Designing a minibinder against holo-[acyl-carrier-protein] synthase

A lone tryptophan marks this site on holo-[acyl-carrier-protein] synthase from Actinomycetes. It belongs to a nonpolar patch, accompanied by a cluster of charged side chains and a loop that offers both a valine and backbone hydrogen-bonding groups.

Target sequence: MDGRVGIDLVPFGRVRQLTAGGDGAALRRMLSEAEIALCRPESGWDIAGVAGRLAAKEAVFKTLRVPGQVLPWLGIEILKDGGGWPVVRLTGRAAQLARDAGIEQVDVSITHDEPFAVAVAFGVGTPVRHAARPPRA

Starting binder, 69 residues: PTREEIDAIIFMIDQHARRQGGRISKDSLYEIAGEFLPRREAEAIVSEFLRRNPGPINVEALKEYLRQQ

Structure prediction before any mutation:
Amino acid sequence: MDGRVGIDLVPFGRVRQLTAGGDGAALRRMLSEAEIALCRPESGWDIAGVAGRLAAKEAVFKTLRVPGQVLPWLGIEILKDGGGWPVVRLTGRAAQLARDAGIEQVDVSITHDEPFAVAVAFGVGTPVRHAARPPRA
Amino acid sequence: PTREEIDAIIFMIDQHARRQGGRISKDSLYEIAGEFLPRREAEAIVSEFLRRNPGPINVEALKEYLRQQ
């Protein structure tokens, strides 16, 4: 059984730059509506929450080990379960990349303290090593 | 392009280059810019940079060029 680790760090200052224009139109191309709802509950941006999610998306993408590819930001969602824990949802190209890599489950842990957020991702799955298992589309 | 769009493109270029040993391909650059800008605008901005800066993409020069847009 193969496990893969990814880690990333996102400074709050970079997130403040992304939110400085007001309504965050550019961030909506990096964060899904569900993620936006978690990071913008009433007014202003939860800078630490945004930084944590961007770091987590990077950490998850690193577990897929696909050099040269552009990160599919909207396809790697960092959501919360009923207990408030981060949950990774993969869709579209991100889900396909995970299947091709043999990654069946990915989990993340996020922490933030000024001036940045750090995320660690751990991907596990059944290795695609035997010819008897057909590749998936 | 808006300041938000430019800053987001720079952020994604920087994150991408970190994974690629400080490098970014022309195809990846067009793809990143196209995430935030209409296709015609993204192509105009990127192709002008590439015409003025032939050869391998210097990420710091690219970021500075984008800041001026």

The binder's first helix sets Phe11 and Met12 against that tryptophan, the target's Trp73, while its second helix reaches the target's Val70 and Arg29. All structures and effects described here are computed rather than measured, with each outcome reflecting how a predicted interface is rated. Every variant makes one or more swaps in the binder and is compared with the working design, the best one so far.

Variant 1. Glu31Gln is predicted to be tolerated, with no real change, so the starting binder remains the working design. This second-helix position rests against the target's Val70 with either side chain. Glutamine keeps glutamate's shape while dropping its charge, which suggests that the charge contributes little here.

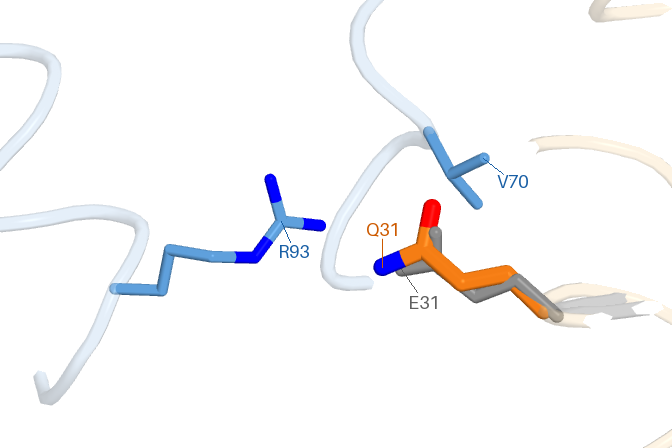
Glu31Gln with the target's Val70 and Arg93, showing the old side chain in gray, the new one in orange and target residues in blue. Dashes in these pictures mark polar contacts in a single prediction; the text follows the consensus of the predictions, so the two can differ.

Variant 2. Met12Trp, in the first helix, is expected to make little difference and is not kept. Methionine lies against the target's Met30 and Trp73, whereas tryptophan meets Val70 and Trp73. Trading one nonpolar partner for another may come out about even.

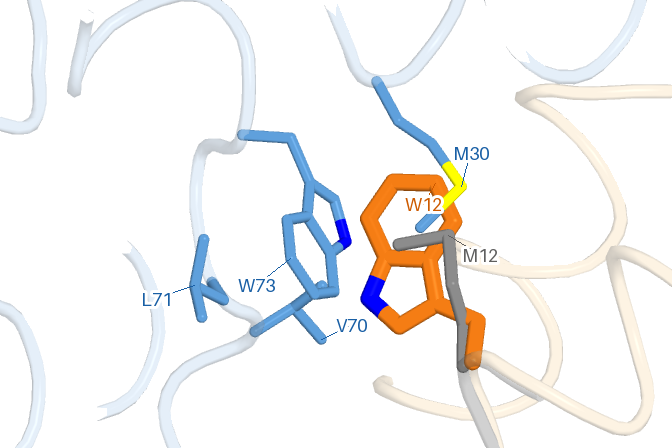
Met12Trp among the target's Met30, Val70, Leu71 and Trp73.

Variant 3. Glu5Asp/Gln15Asp/Gln20Ile brings a large predicted loss and is dropped. In the first helix, Gln15 hydrogen-bonds to the target's Asp8 and Glu58; aspartate forfeits both bonds and puts a negative charge near Glu58. In the following loop, Ile20 still touches the target's Pro67 but loses glutamine's bond to the Gly68 backbone. Repulsion and lost bonds plausibly outweigh a new salt bridge from Asp5 to the target's Arg29, though no single swap can be blamed.

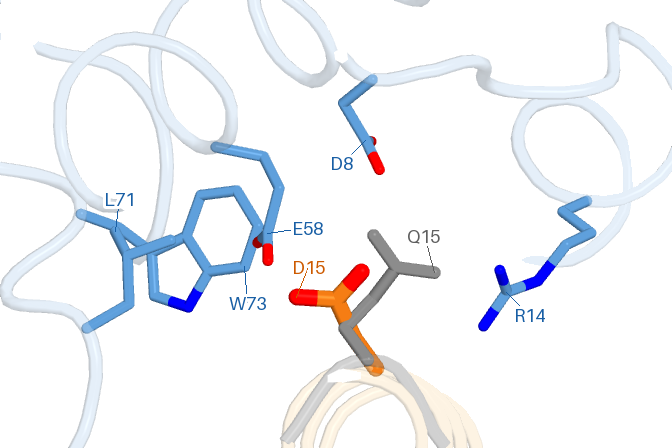
Gln15Asp with the target's Asp8, Arg14, Glu58 and Trp73.

Variant 4. Phe11Ile/Gln15His/Arg18Glu, all in the first helix, is predicted to be severely damaging and is discarded. Phe11 spans the target's Val10, Arg14, Leu18, Met30, Leu54 and Trp73, of which isoleucine reaches only Arg14 and Leu18. His15 bonds to the target's Arg14 instead of Asp8 and Glu58, and Glu18 finds no lasting partner. The binder's Asp14 also loses its salt bridge to the target's Arg14. Any of these changes could contribute.

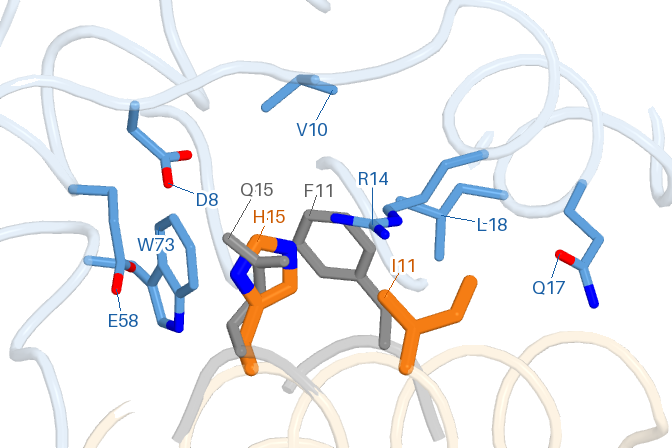
Phe11Ile/Gln15His near the target's Asp8, Arg14, Leu18, Glu58 and Trp73.

Variant 5. Glu5Gly/Ala8Leu/Phe36Ile is predicted to be neutral, and the working design stands. Leu8 extends from the first helix to the target's Leu18, Ala26, Arg29 and Met30, a surface alanine hardly reaches. On the second helix, Ile36 keeps the target's Arg29 but gives up Ala26 and Met30. Position 5 stays peripheral. Packing added by one helix may offset packing surrendered by the other.

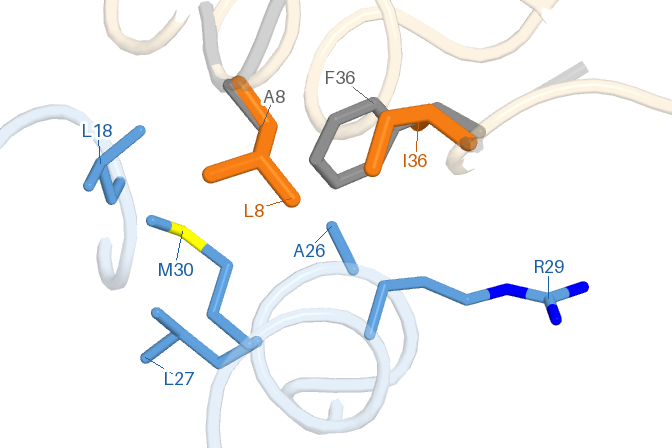
Ala8Leu/Phe36Ile beside the target's Leu18, Ala26, Arg29 and Met30.

Variant 6. Gln20Asn/Ser28Ala is expected to help and becomes the working design. The shorter Asn20 preserves the loop's hydrogen bond to the target's Gly68 backbone while leaving Pro67. Ala28, in the second helix, lacks the hydroxyl with which serine bonds to that same glycine. Meanwhile the binder's His16 settles against the target's Gly68, and its Arg19 against the target's Glu58. Smaller side chains may let the first helix sit closer.

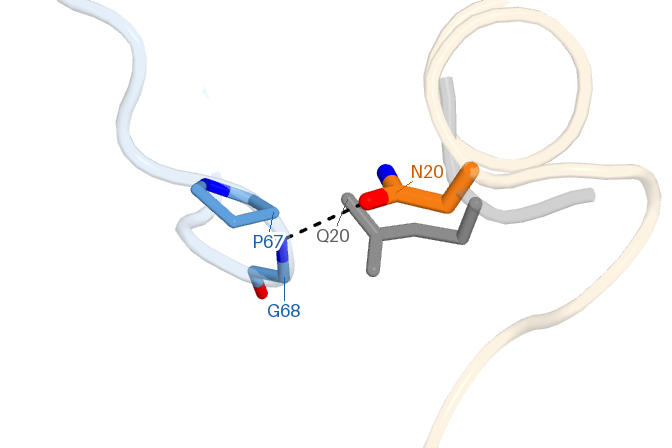
Gln20Asn next to the target's Pro67 and Gly68.

Variant 7. Phe11Thr is expected to hurt and is not kept. Threonine retains contact with the target's Arg14 but loses Leu18, Met30, Leu54 and Trp73. Salt bridges from the binder's Asp14 and Arg18 to the target's Arg14 and Asp8, respectively, also disappear. A small, polar residue branched close to the backbone probably suits neither the helix nor the nonpolar patch it faces.

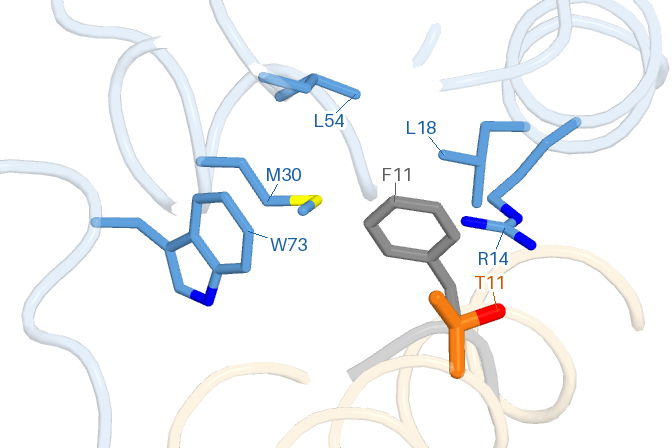
Phe11Thr with the target's Arg14, Leu18, Met30, Leu54 and Trp73.

Variant 8. Gln15Gly/Glu31Leu/Glu35Ile yields a predicted gain, and all three swaps are carried forward. Gly15 gives up the hydrogen bonds to the target's Asp8 and Glu58. In the second helix, Leu31 stays on the target's Val70, while position 35 loses a backbone hydrogen bond to the target's Arg29. Phe11 shifts from the target's Leu18 to Val10. Leucine is a natural partner for valine, but with more contacts lost than made, the interface does not readily explain the result.

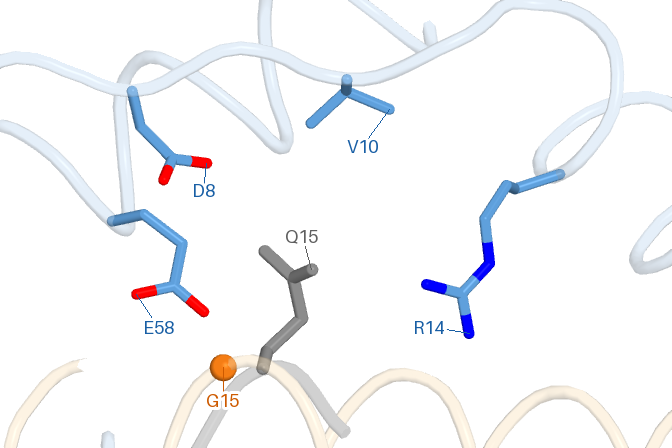
Gln15Gly among the target's Asp8, Val10, Arg14 and Glu58.

Variant 9. Asp7Phe/Ile35Phe/Ala42Phe produces no clear predicted change and is set aside. Phe7, in the first helix, leans on the target's Gln17 just as aspartate does. Phe35 reaches the target's Trp73, where isoleucine only grazes Arg29 and Val70. Position 42, in the third helix, has no consistent target partner either way. The added aromatic bulk appears to buy little.

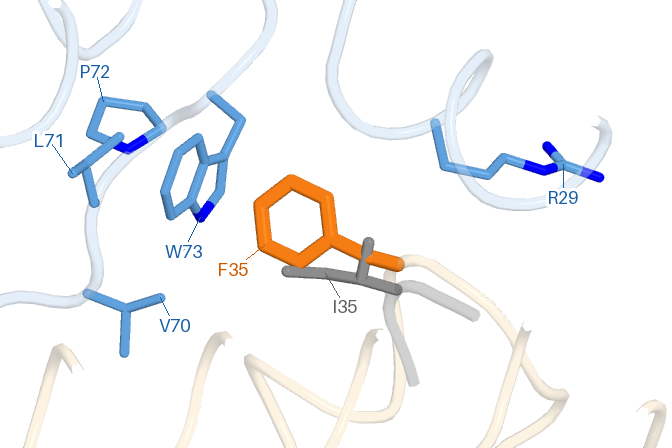
Ile35Phe near the target's Arg29, Val70 and Trp73.

Variant 10. Asp7Phe/Arg23Ser/Ile35His is predicted to be tolerated, without displacing the working design. Phe7 again meets the target's Gln17, and loop position 23 stays out of the interface. His35 lies against the target's Arg29 and forms hydrogen bonds with it that involve each residue's backbone. Such bonds may add little because they replace bonds to water.

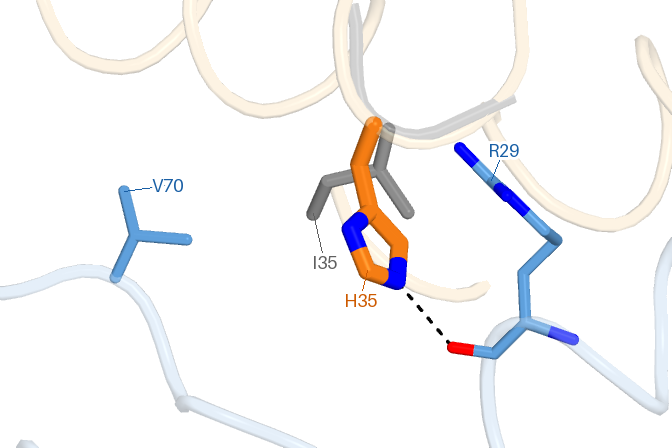
Ile35His with the target's Arg29 and Val70.

Variant 11. Phe36Val is predicted to be advantageous and joins the working design. The phenyl ring covers the target's Ala26, Arg29 and Met30, whereas valine only brushes the first two. Elsewhere, the binder's Met12 and His16 regain contact with the target's Met30 and Val70, respectively. The benefit may therefore be indirect, with less bulk on the second helix letting the first seat better in this design.

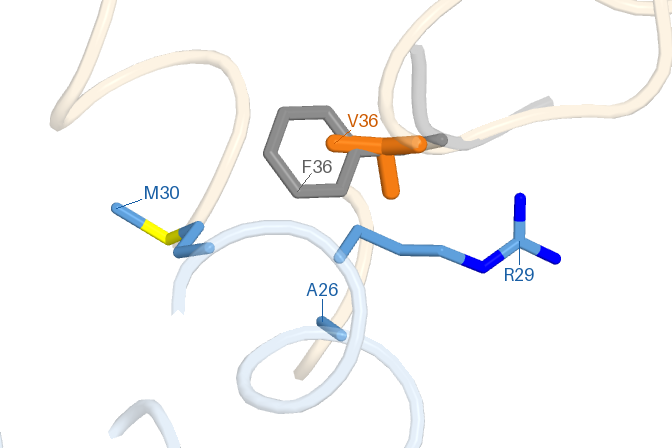
Phe36Val beside the target's Ala26, Arg29 and Met30.

Variant 12. With Phe11Pro/Ala28Val/Ile35Leu comes a large predicted loss, and the variant is dropped. The binder cannot be placed reliably on the target, so there are no new contacts to interpret. Proline is a reasonable suspect, since it removes the ring facing the target's Trp73 and lacks the backbone amide hydrogen a helix uses. The other two swaps cannot be ruled out.

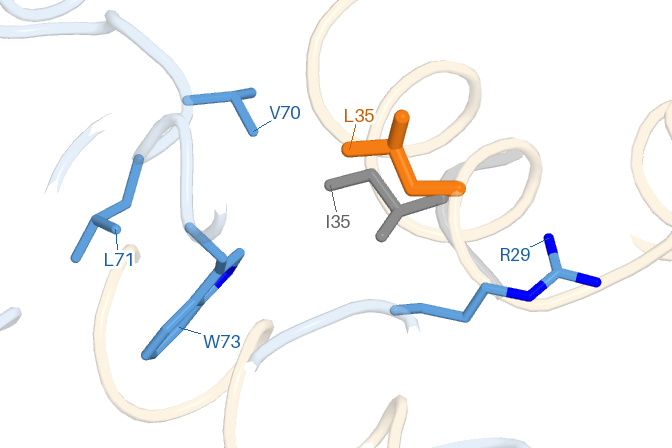
Ile35Leu, with the variant overlaid on the earlier design's pose, near the target's Arg29, Val70, Leu71 and Trp73.

Variant 13. Glu4Val is expected neither to help nor to hurt, and is not adopted. Near the start of the first helix, glutamate touches the target's Leu18. Valine keeps that contact and adds the target's Ala20, but a little more nonpolar contact at this edge seems unimportant.

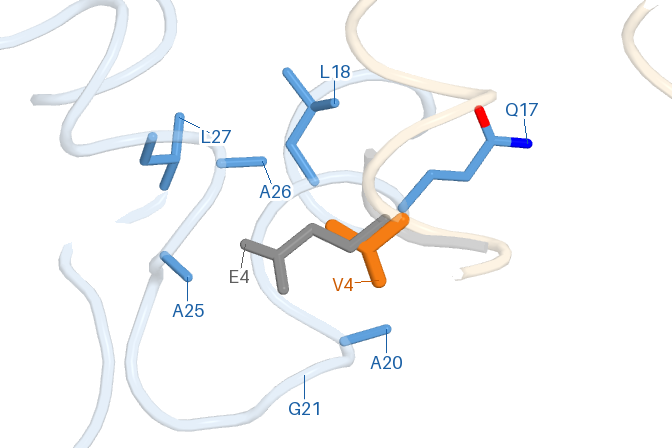
Glu4Val with the target's Gln17, Leu18, Ala20 and Gly21.

Variant 14. Glu4Pro/Asp7Phe/Ile35Met leaves the prediction about level, so the working design is unchanged. Pro4 meets the target's Leu18 and Ala20, Phe7 stays on the target's Gln17, and Met35 makes fuller contact with the target's Val70 than isoleucine does. All three positions appear permissive.

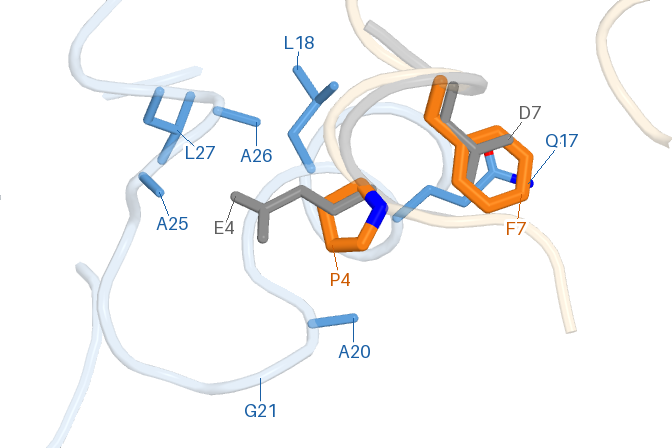
Glu4Pro/Asp7Phe near the target's Gln17, Leu18 and Ala20.

Variant 15. Asp7Tyr shows neither a predicted gain nor a loss and is left out. The small acid and the large aromatic ring both rest on the target's Gln17. Because this swap stands alone, it is more direct evidence that size and charge matter little at position 7.

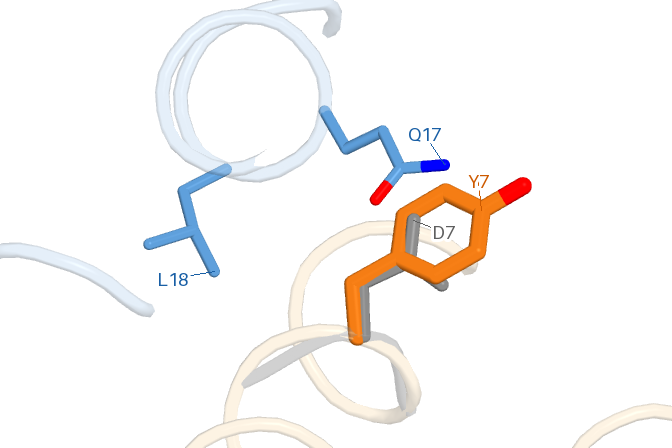
Asp7Tyr beside the target's Gln17 and Leu18.

Variant 16. Glu4Pro on its own is predicted to be tolerated but is not carried forward. Like valine, proline adds the target's Ala20 to the existing Leu18 contact. Proline is generally easy to accommodate in a helix's first turn, where its missing amide hydrogen is not needed, which probably explains the lack of a penalty.

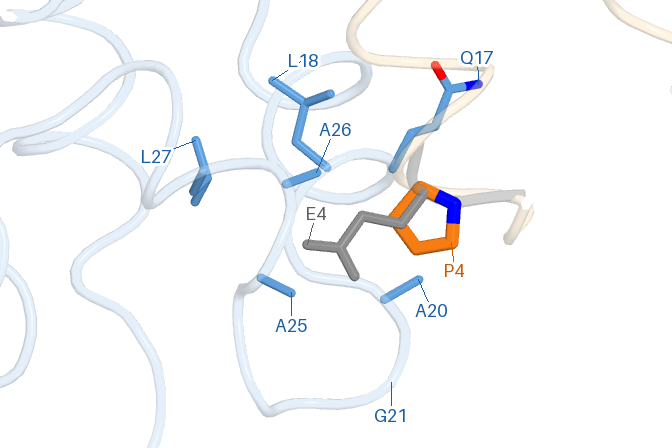
Glu4Pro among the target's Leu18, Ala20, Gly21 and Ala25.

Variant 17. Phe11Leu/Arg18Val/Leu31Phe is expected to fare about as well as the working design, which stays. Leu11 keeps only the target's Arg14, losing Val10, Met30, Leu54 and Trp73. Val18 gives up a salt bridge to the target's Asp8 but also removes a positive charge near its Arg14, and Phe31 remains on the target's Val70. The contacts do not explain why this costs so little. Leucine favors helices more than threonine, isoleucine or proline does, which may matter, or the other swaps may compensate.

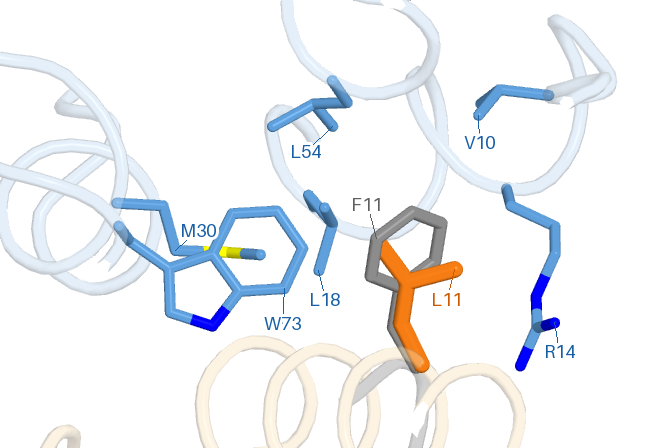
Phe11Leu with the target's Val10, Arg14, Met30, Leu54 and Trp73.

Variant 18. Ala28Ser, a return to the starting residue, is predicted to be neutral, and alanine is retained. Serine restores the hydrogen bond to the target's Gly68 backbone to no evident benefit. This hints that Gln20Asn mattered more in variant 6, although the surrounding sequence has since changed.

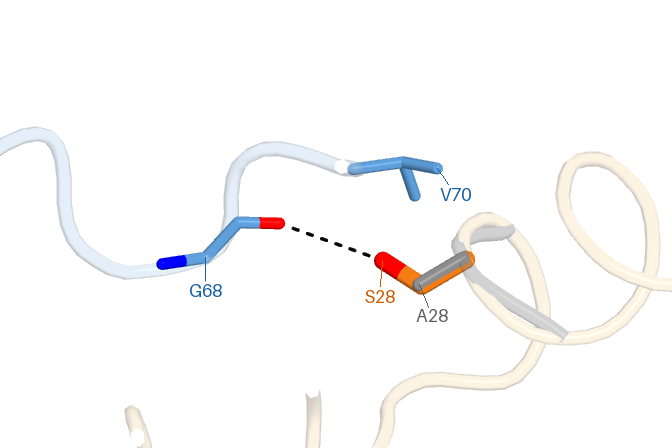
Ala28Ser next to the target's Gly68 and Val70.

Variant 19. Glu4Thr has no appreciable predicted effect and is not kept. Threonine touches the target's Ala20 in place of Leu18. Acidic, nonpolar and small polar residues thus perform alike here, as might be expected at the rim of an interface.

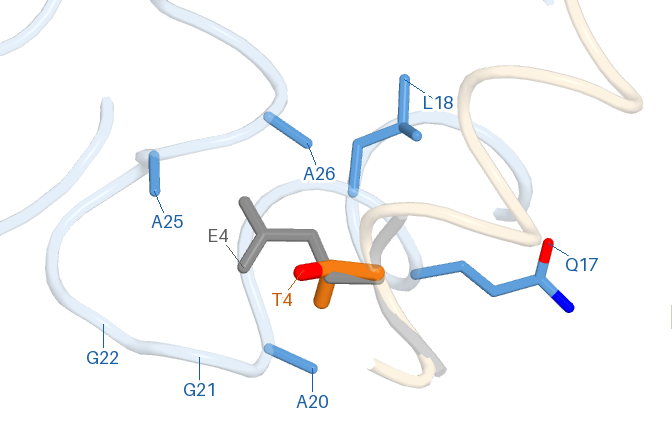
Glu4Thr near the target's Leu18, Ala20, Gly21 and Gly22.

The best design overall is variant 11, which carries Gln15Gly/Gln20Asn/Ser28Ala/Glu31Leu/Glu35Ile/Phe36Val and represents a large predicted gain over the starting binder.

Final sequence: PTREEIDAIIFMIDGHARRNGGRISKDALYLIAGIVLPRREAEAIVSEFLRRNPGPINVEALKEYLRQQ

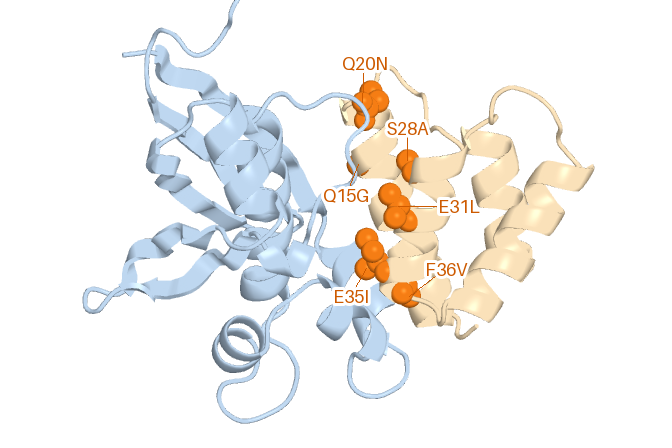
The whole final complex, with the target in pale blue, the binder in pale orange and side chains that differ from the start as orange spheres.

Against this target, the predictions favor a binder whose first helix carries most of the interface. Phe11 covers the target's Val10, Met30, Leu54 and Trp73, supported by a large nonpolar residue at position 12, either methionine or tryptophan. Complementary charges lie alongside: the binder's Asp14, Arg18 and Arg19 pair with the target's Arg14, Asp8 and Glu58, respectively, and Arg19 also lies along the target's Phe61, Lys62 and Leu71. None of these charges is tested alone, and one tolerated combination replaces Arg18 with valine and Phe11 with leucine.

At the target's Gly68 and Val70, the favored arrangement is a short amide at binder position 20 bonding to the backbone, with packing from the binder's His16, Leu31 and Ile32. Valine is preferred to phenylalanine at position 36, while glycine at 15 is supported only together with its companion swaps. Positions 4, 7, 28 and 35 accept alternatives, and extra contacts there bring no predicted reward.

The predictions argue against threonine at position 11. Less certainly, because the evidence comes from combined swaps, they also disfavor isoleucine or proline there, an acid at 15 beside the target's Glu58, and a side chain at 20 that cannot hydrogen-bond to the target's loop.